The target was a YCII-related domain-containing protein from Saprolegniaceae.

Target sequence (residues cited without a prefix): MNVHRVAARALSTVPTMRPLWMLRYTYVDGMLHKRDPFRKAHLEHIGKWTANTGFQPKLLMAGAFADPVDGAAFIFEAESPAIVEDFAKKDPYVANDLVTSFDVRQYNVVEFKKAP

Starting antibody Fv (heavy chain H:, light chain L:, each numbered sequentially): VH: EVKLHQSGAELVNPGASVKISCKAPGYISIFYFMEWVKQRPGHGLEWIGEIFLAFGTANYNEKFKDKATFTADTSSNTAYMQLSSLTSDDSAVYYCAKWPYDYWGQGTTVTVSS VL: DIELTQSPSSMYASLGERVTITCKASQDVFKMLNWFQQKPGKSPKTLIYHANKLNDGVPSRFSGSGSGQDYSLIISSLEFEDMGIYYCLQSSSDPSTFGGGTKLELK

A model of the two together, with the target as the first chain:
């Protein structure tokens, strides 16, 4: 038995490249107050996309920038950017003109820690 | 049909505390607000507050901020409301509802006796 | 707090009649306005959410309309099981607030 192969397996938590999609929002001035009537609807919209059905697309991460609250970023596992654009267009924040611009870019992720 | 299940009726002494549970089905994402509502005759329906399950962050109606405490257990998709320092004014039916109020719990009757 | 004023407070209607209940908000609620029915001793049953969306399992004779401050619940043809108290509820701004209710009775 080659000891070198055993050592390689012991060291093989190799990072993997995983192509994802990043959606970024730029918010209007005064977002923190202007979002109040729409915030729950926005979070419900997110919840619909985080349901684990075993299907693509999946919203993996969602976050808002802080100090100031002037934008947000979302990370998707999806087959195409069109699916991510559909999420954005149906978002209550976008539909109610709280987002001045958004873009969708392929985002290649290196994973350093594997789930058990 | 989504059903929210609340814990059973409570008969309690003045000054005690009670904790009411509200369970959503496990297939429902935890990214939602659970709303709490008080109903009694002559006072209509009153919003007590809410908790966002995913973060455990709570918002309270100022009227109830010293009466109610919300917690959540995300592993069981369950929200809790604790009512403290109970008085006869706390005797009511308490409902949970999932925002946007498309689903309601069956209600929990709390009776504060002497 | 956003005040919701329901009209009428009570009414009688005949089977098959078209019934309209209104809810006026003290400010814009951005269609975050629900209608629910409550029968004596029972939990609320939401009929309409977000002003005009029919909840699962609710008969199509129920509909909602409105925007801004003015909202309506419509029953196109009243049936016996529609007796009860109808409430509007806004959830656009904390605290969420409720209308005073409309008691619907059969003639």
């Amino acid at each position: 038995m080659n000891v070198h192969r055993v050592a390689a397996r012991a060291l093989s938590t190799v990072p993997t490249m995983r192509p994802l999609w990043m959606l970024r929002y730029t918010y209007v001035d005064g977002m923190l107050h202007k979002r109040d009537p729409f915030r729950k609807a926005h979070l419900e919209h997110i919840g619909k996309w985080t349901a684990n059905t075993g299907f693509q697309p999946k919203l993996l991460m969602a976050g808002a920038f802080a100090d100031p609250v002037d934008g947000a970023a979302f990370i998707f596992e999806a087959e195409s950017p069109a699916i991510v654009e559909d999420f954005a267009k149906k978002d209550p924040y976008v539909a109610n003109d709280l987002v001045t611009s958004f873009d969708v870019r392929q985002y290649n992720v290196v994973e350093f820690k594997k789930a058990p | 049909e989504v059903k929210l299940h609340q814990s059973g009726a409570e008969l309690v002494n003045p000054g005690a505390s009670v904790k009411i549970s509200c369970k959503a089905p496990g297939y429902i994402s935890i990214f939602y607000f659970m709303e709490w509502v008080k109903q009694r005759p002559g006072h209509g329906l009153e919003w007590i507050g809410e908790i966002f399950l995913a973060f455990g962050t709570a918002n309270y109606n100022e009227k109830f901020k010293d009466k109610a405490t919300f917690t959540a257990d995300t592993s069981s998709n369950t929200a809790y409301m604790q009512l403290s320092s109970l008085t006869s004014d706390d005797s009511a039916v308490y409902y949970c509802a999932k925002w946007p109020y498309d689903y309601w719990g069956q209600g929990t009757t709390v009776t504060v006796s002497s | 707090d956003i005040e919701l004023t329901q009209s009428p407070s009570s009414m009688y209607a005949s089977l098959g009649e078209r019934v309209t209940i209104t809810c006026k908000a003290s400010q814009d609620v951005f269609k975050m306005l629900n209608w629910f029915q409550q029968k004596p001793g029972k939990s609320p049953k939401t009929l309409i959410y977000h002003a005009n969306k029919l909840n699962d399992g609710v008969p199509s004779r129920f509909s909602g309309s409105g925007s801004g401050q003015d909202y309506s619940l419509i029953i196109s043809s009243l049936e016996f099981e529609d007796m009860g108290i109808y409430y509007c509820l806004q959830s656009s701004s904390d605290p969420s607030t409720f209308g005073g209710g409309t008691k619907l009775e059969l003639k």

All structures and binding effects described here were computed, and none should be taken as an experimental observation.

The first candidate combined H:E50M, L:F30L and L:D94K, and was predicted to bind far worse than the starting design, which remained the reference. H:Glu50 and L:Asp94 had formed salt bridges with Lys40, while L:Phe30 had rested against Pro37 and Phe38. The candidate could not be placed reliably on the target, plausibly because the lysine's acidic partners had become neutral and positive.

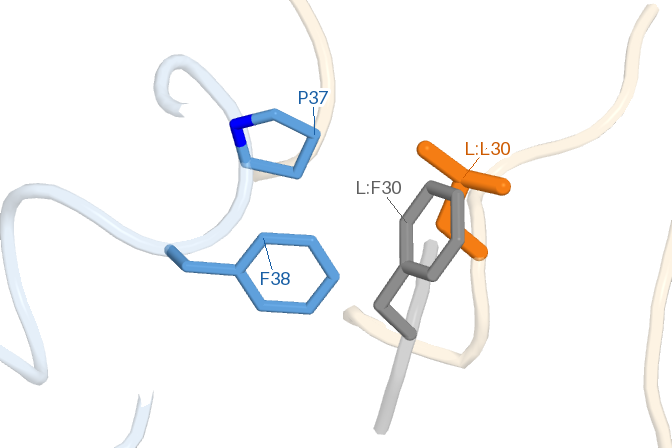
L:F30L beside Pro37 and Phe38, with the old side chain in gray, the new one in orange and target residues in blue. Dashes in these pictures mark polar contacts in a single prediction; the text goes by what most predictions agree on, which may be fewer bonds.

With H:A58T, H:W99Y and L:S92A, predicted affinity increased greatly. H:Tyr99 lay against Lys40, Ala41 and Glu44, as the tryptophan had, and H:Phe31 added Leu43 to its contacts with Ile46 and Gly47. L:Ala92 only grazed Asp36 and Pro37, whereas the serine had sat against Pro37, and H:58 made no lasting contact in either form. The smaller ring may have let the surfaces settle together, although its contribution was not isolated. This candidate became the reference.

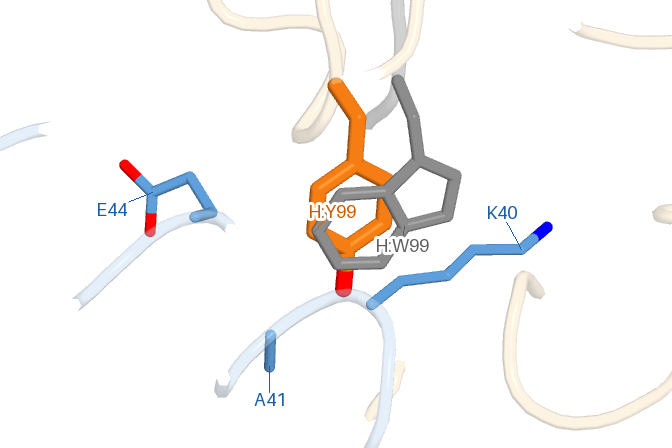
H:W99Y with Lys40, Ala41 and Glu44.

H:S29R, H:E50V and H:F52D together were predicted to bind far worse, and no dependable binding mode emerged. In the reference, H:Ser29 hydrogen-bonded to Thr50, H:Glu50 paired with Lys40 and H:Phe52 covered Leu43. Valine cannot form a salt bridge, and aspartate is a poor neighbour for leucine, so either could have contributed.

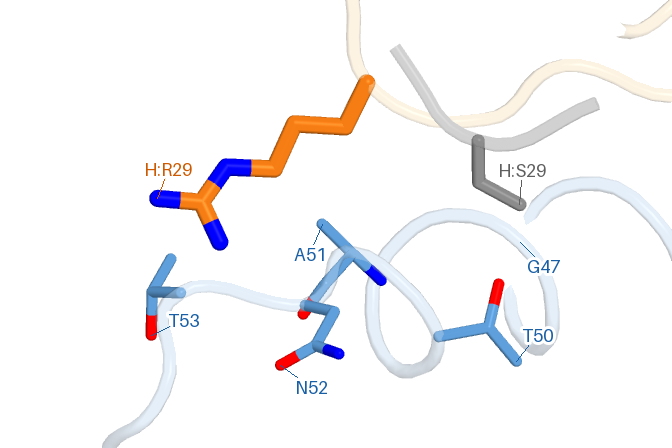
H:S29R laid onto the earlier design's pose, near Gly47, Thr50 and Ala51.

Predicted affinity also decreased sharply with H:F33D and H:E35Y, which left the position of the antibody uncertain. H:Phe33 had lain against Lys40 and Leu43, with H:Glu35 just reaching Lys40. Aspartate might seem a match for lysine, but the ring had probably supplied useful nonpolar cover for both the lysine's hydrocarbon stem and the leucine.

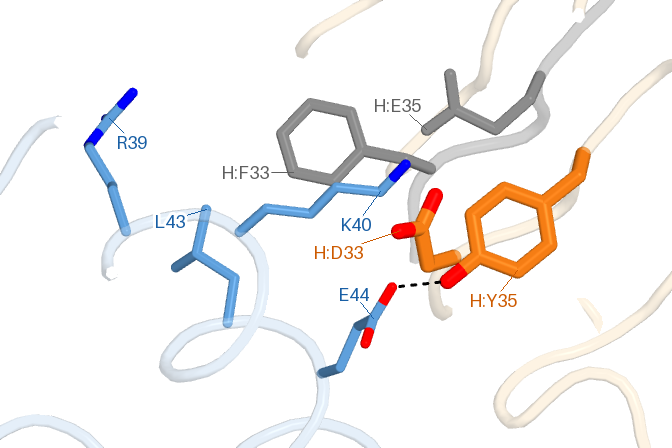
H:F33D and H:E35Y among Arg39, Lys40, Leu43 and Glu44.

A candidate carrying H:P100V and L:S91D was predicted to bind worse. The valine only brushed Glu44, against which the proline had fitted, and L:Asp91 stayed as marginal to Pro37 and Lys40 as the serine. H:Glu35 gained a salt bridge to Lys40 but approached the like-charged Glu44, and H:Tyr101 reached Lys48. These gains apparently did not offset the separation of H:Phe52 from Leu43 and of H:Tyr99 from Lys40 and Ala41.

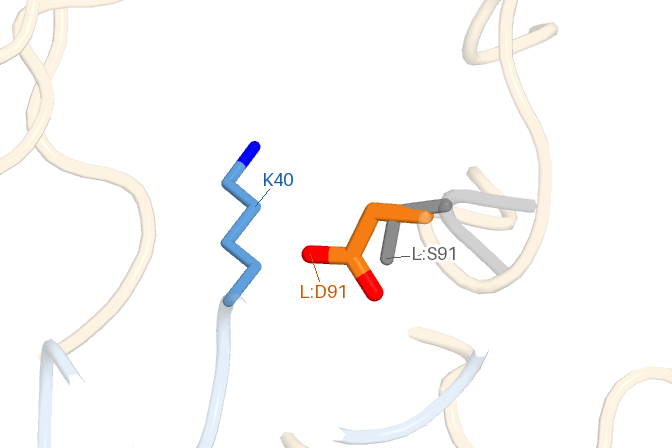
L:S91D near Lys40.

The combination of H:Y27F, H:F33L and L:S96M decreased predicted affinity. H:Phe27 made a new contact with Thr53, and L:Met96 lay more firmly against Lys40 than the serine had. H:Leu33, however, kept Lys40 and lost Leu43, suggesting that hydrophobicity at this position was insufficient without the reach of the ring.

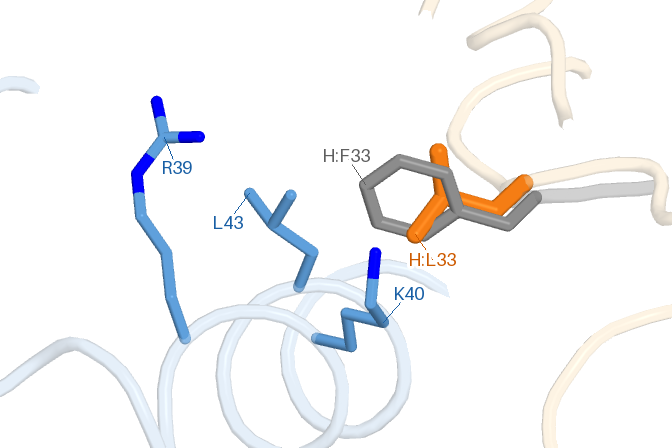
H:F33L with Arg39, Lys40 and Leu43.

When H:E50Y was paired with H:F52W, the antibody was predicted to bind worse. The tryptophan still covered Leu43, and the tyrosine touched Lys40 without the glutamate's salt bridge. The L:Asp94–Lys40 bridge and the H:Ser29–Thr50 hydrogen bond also disappeared. New bridges from H:Glu35 to Lys40 and H:Lys98 to Glu44 seemingly could not replace the original arrangement.

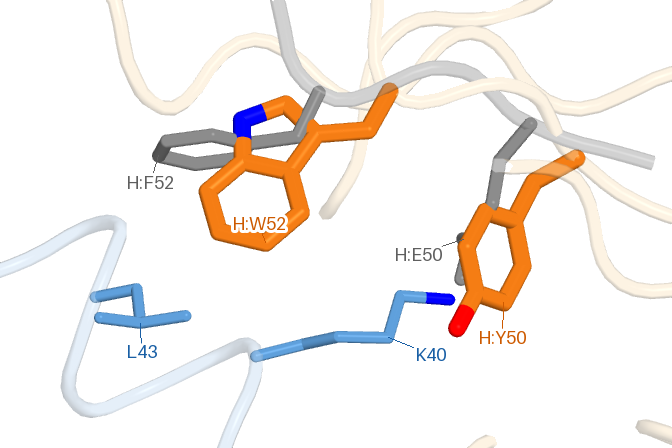
H:E50Y and H:F52W with Lys40 and Leu43.

H:Y99R with L:S91A produced a large decrease in predicted affinity. The antibody adopted a different pose, in which neither new residue held a contact. The serine had only skimmed Pro37 and Lys40, so the likelier cause was the loss of the tyrosine ring across Lys40, Ala41 and Glu44. Arginine did not pair with Glu44, despite its complementary charge.

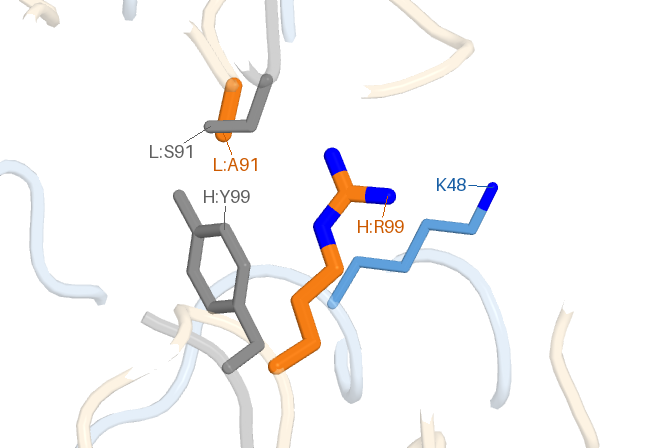
H:Y99R and L:S91A near Lys48, with the old binder laid onto the new pose.

Predicted affinity was essentially unchanged by H:P100I, L:S91T and L:A92S, and the reference was retained. The restored L:Ser92 sat closer against Pro37, while L:Thr91 remained peripheral. H:Ile100 loosened the contact with Glu44, H:Glu35 approached that same acid, and H:Tyr99 lost its close fit to Lys40, Ala41 and Glu44. The contacts did not explain why these losses cost so little.

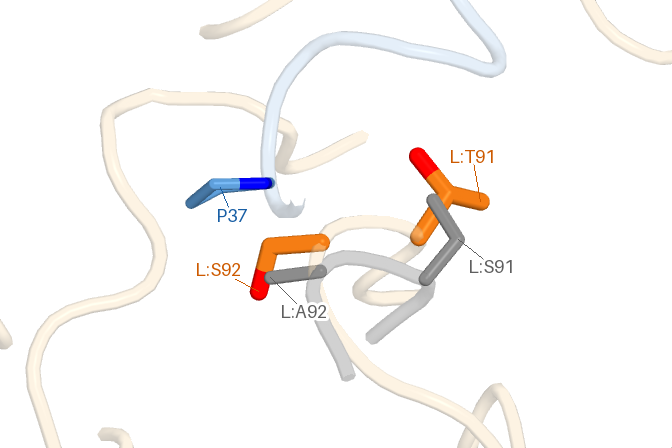
L:A92S and L:S91T beside Pro37.

The candidate bearing H:F31E, H:E35D and L:A92D was predicted to bind far worse, and could not be positioned with any certainty. A carboxylate replaced the ring that had covered Leu43, Ile46 and Gly47, a surface offering no compensating charge. The aspartate at L:92, where alanine had grazed Asp36 and Pro37, may have added repulsion, while H:Asp35 shortened a side chain that had only just reached Lys40.

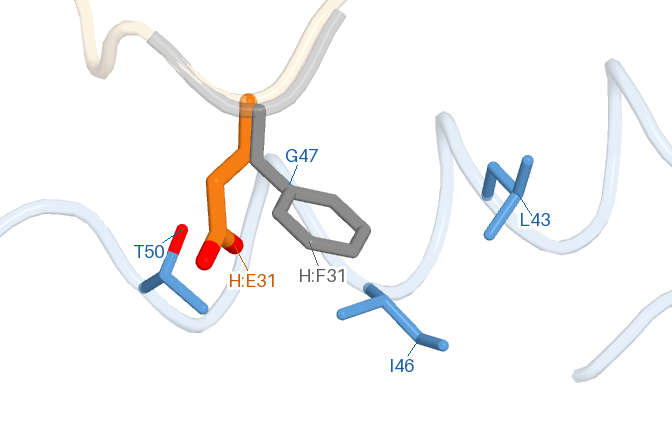
H:F31E laid onto the earlier design's pose, facing Leu43, Ile46, Gly47 and Thr50.

For H:F33I, L:M32W and L:S96Q, predicted affinity decreased steeply, with no credible arrangement of the complex. Isoleucine removed the ring over Lys40 and Leu43. Tryptophan may also have crowded the site where L:Met32 had met Phe38, and glutamine enlarged a residue at the edge of Lys40.

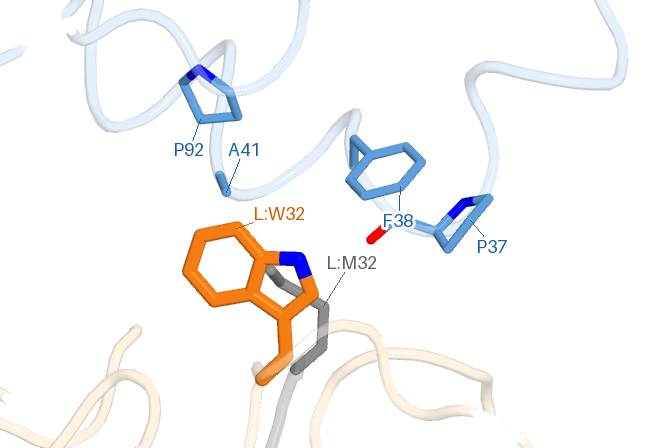
L:M32W near Pro37, Phe38, Ala41 and Pro92.

Introducing H:G56R and H:T57E gave a candidate predicted to bind better. Neither original residue had engaged the target consistently, nor did H:Arg56, but H:Glu57 formed a salt bridge with Arg39. This added charge pair was the likeliest source of the gain, although the substitutions were not tested separately. Both were carried forward in the new reference.

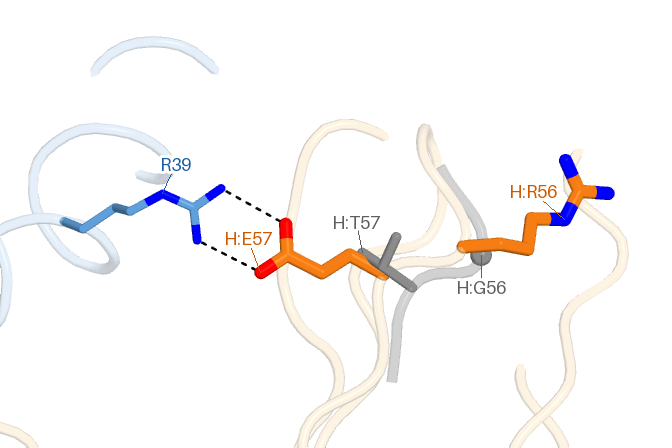
H:T57E and H:G56R with Arg39.

H:L53M and L:N55E left predicted affinity about the same and were not adopted. Neither position made a persistent contact before or after substitution, so the added acid, unlike H:Glu57, had no partner on the target.

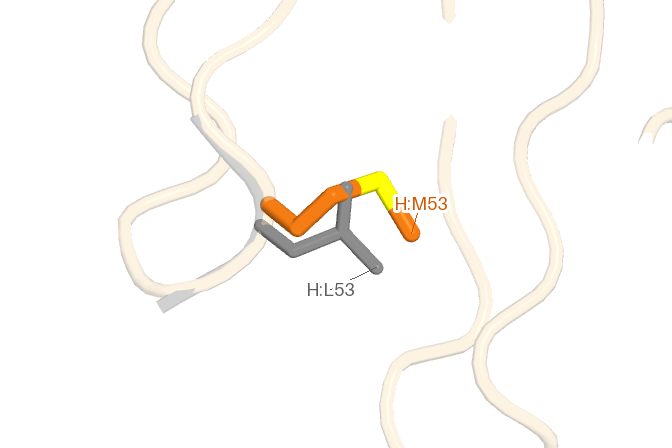
H:L53M, with no target residue close enough to be drawn.

With H:S29R and H:Y99F, the antibody was predicted to bind worse. Like the serine, H:Arg29 touched Ala51 and hydrogen-bonded to Thr50, now through that residue's backbone, and it also leaned against the threonine. H:Phe99 preserved the contacts with Lys40, Ala41 and Glu44. The contacts therefore gave no clear explanation, and either the missing hydroxyl or the long, flexible arginine could have been responsible.

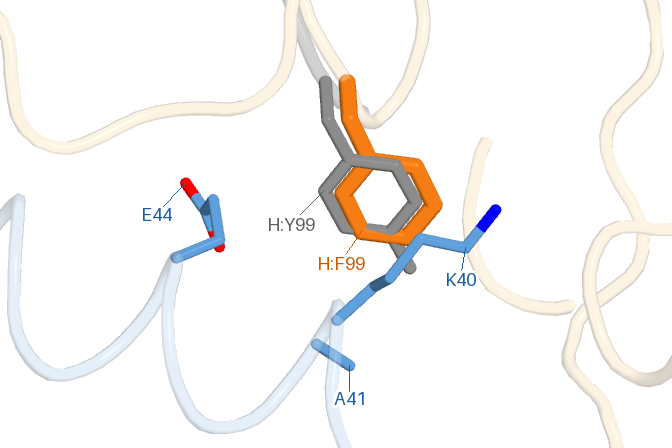
H:Y99F with Lys40, Ala41 and Glu44.

Predicted affinity decreased with H:F31Y, H:Y99I and L:D94Q. H:Tyr31 lost Ile46 and only skirted Leu43, Gly47 and Thr50. H:Ile99 kept just a faint contact with Glu44, from which H:Pro100 withdrew, and L:Gln94 gave up the salt bridge to Lys40. H:Ser29 gained a hydrogen bond to the Gly47 backbone, and H:Glu35 bridged to Lys40 while nearing Glu44, but this apparently did not make up for the looser fit.

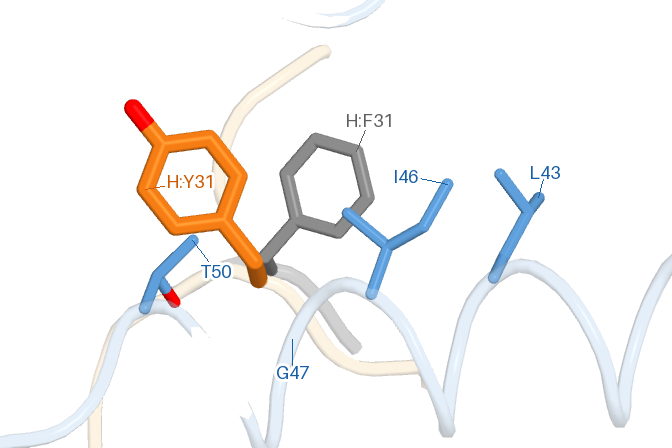
H:F31Y with Leu43, Ile46, Gly47 and Thr50.

The best design overall carried H:G56R, H:T57E, H:A58T, H:W99Y and L:S92A. Its interface was modelled with confidence, and it was predicted to bind far better than the starting antibody.

Final sequence: VH: EVKLHQSGAELVNPGASVKISCKAPGYISIFYFMEWVKQRPGHGLEWIGEIFLAFRETNYNEKFKDKATFTADTSSNTAYMQLSSLTSDDSAVYYCAKYPYDYWGQGTTVTVSS VL: DIELTQSPSSMYASLGERVTITCKASQDVFKMLNWFQQKPGKSPKTLIYHANKLNDGVPSRFSGSGSGQDYSLIISSLEFEDMGIYYCLQSASDPSTFGGGTKLELK

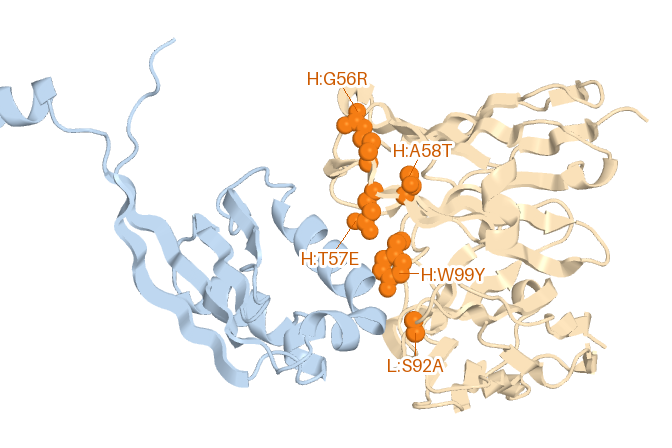
The final complex, with the target in pale blue, the binder in pale orange and side chains differing from the start as orange spheres.

Overall, the predictions favored aromatic cover of the helical surface from Pro37 to Gly47, combined with acids facing its basic residues. The preferred rings were phenylalanines at H:31, H:33 and H:52 around Leu43, with H:31 extending to Ile46 and Gly47, and tyrosine at H:99 across Lys40, Ala41 and Glu44. Lys40 was best served by H:Glu50 and L:Asp94, and Arg39 by H:Glu57. Supporting contacts came from L:Phe30 on Pro37 and Phe38, L:His50 on Ala41, H:Pro100 on Glu44 and the small, polar H:Ser29 at Thr50. Because substitutions were always made in groups, these individual preferences remained inferences. The predictions argued against replacing the central rings with charged or aliphatic side chains, removing the acidic partners of Lys40, or trading established contacts for new ones elsewhere.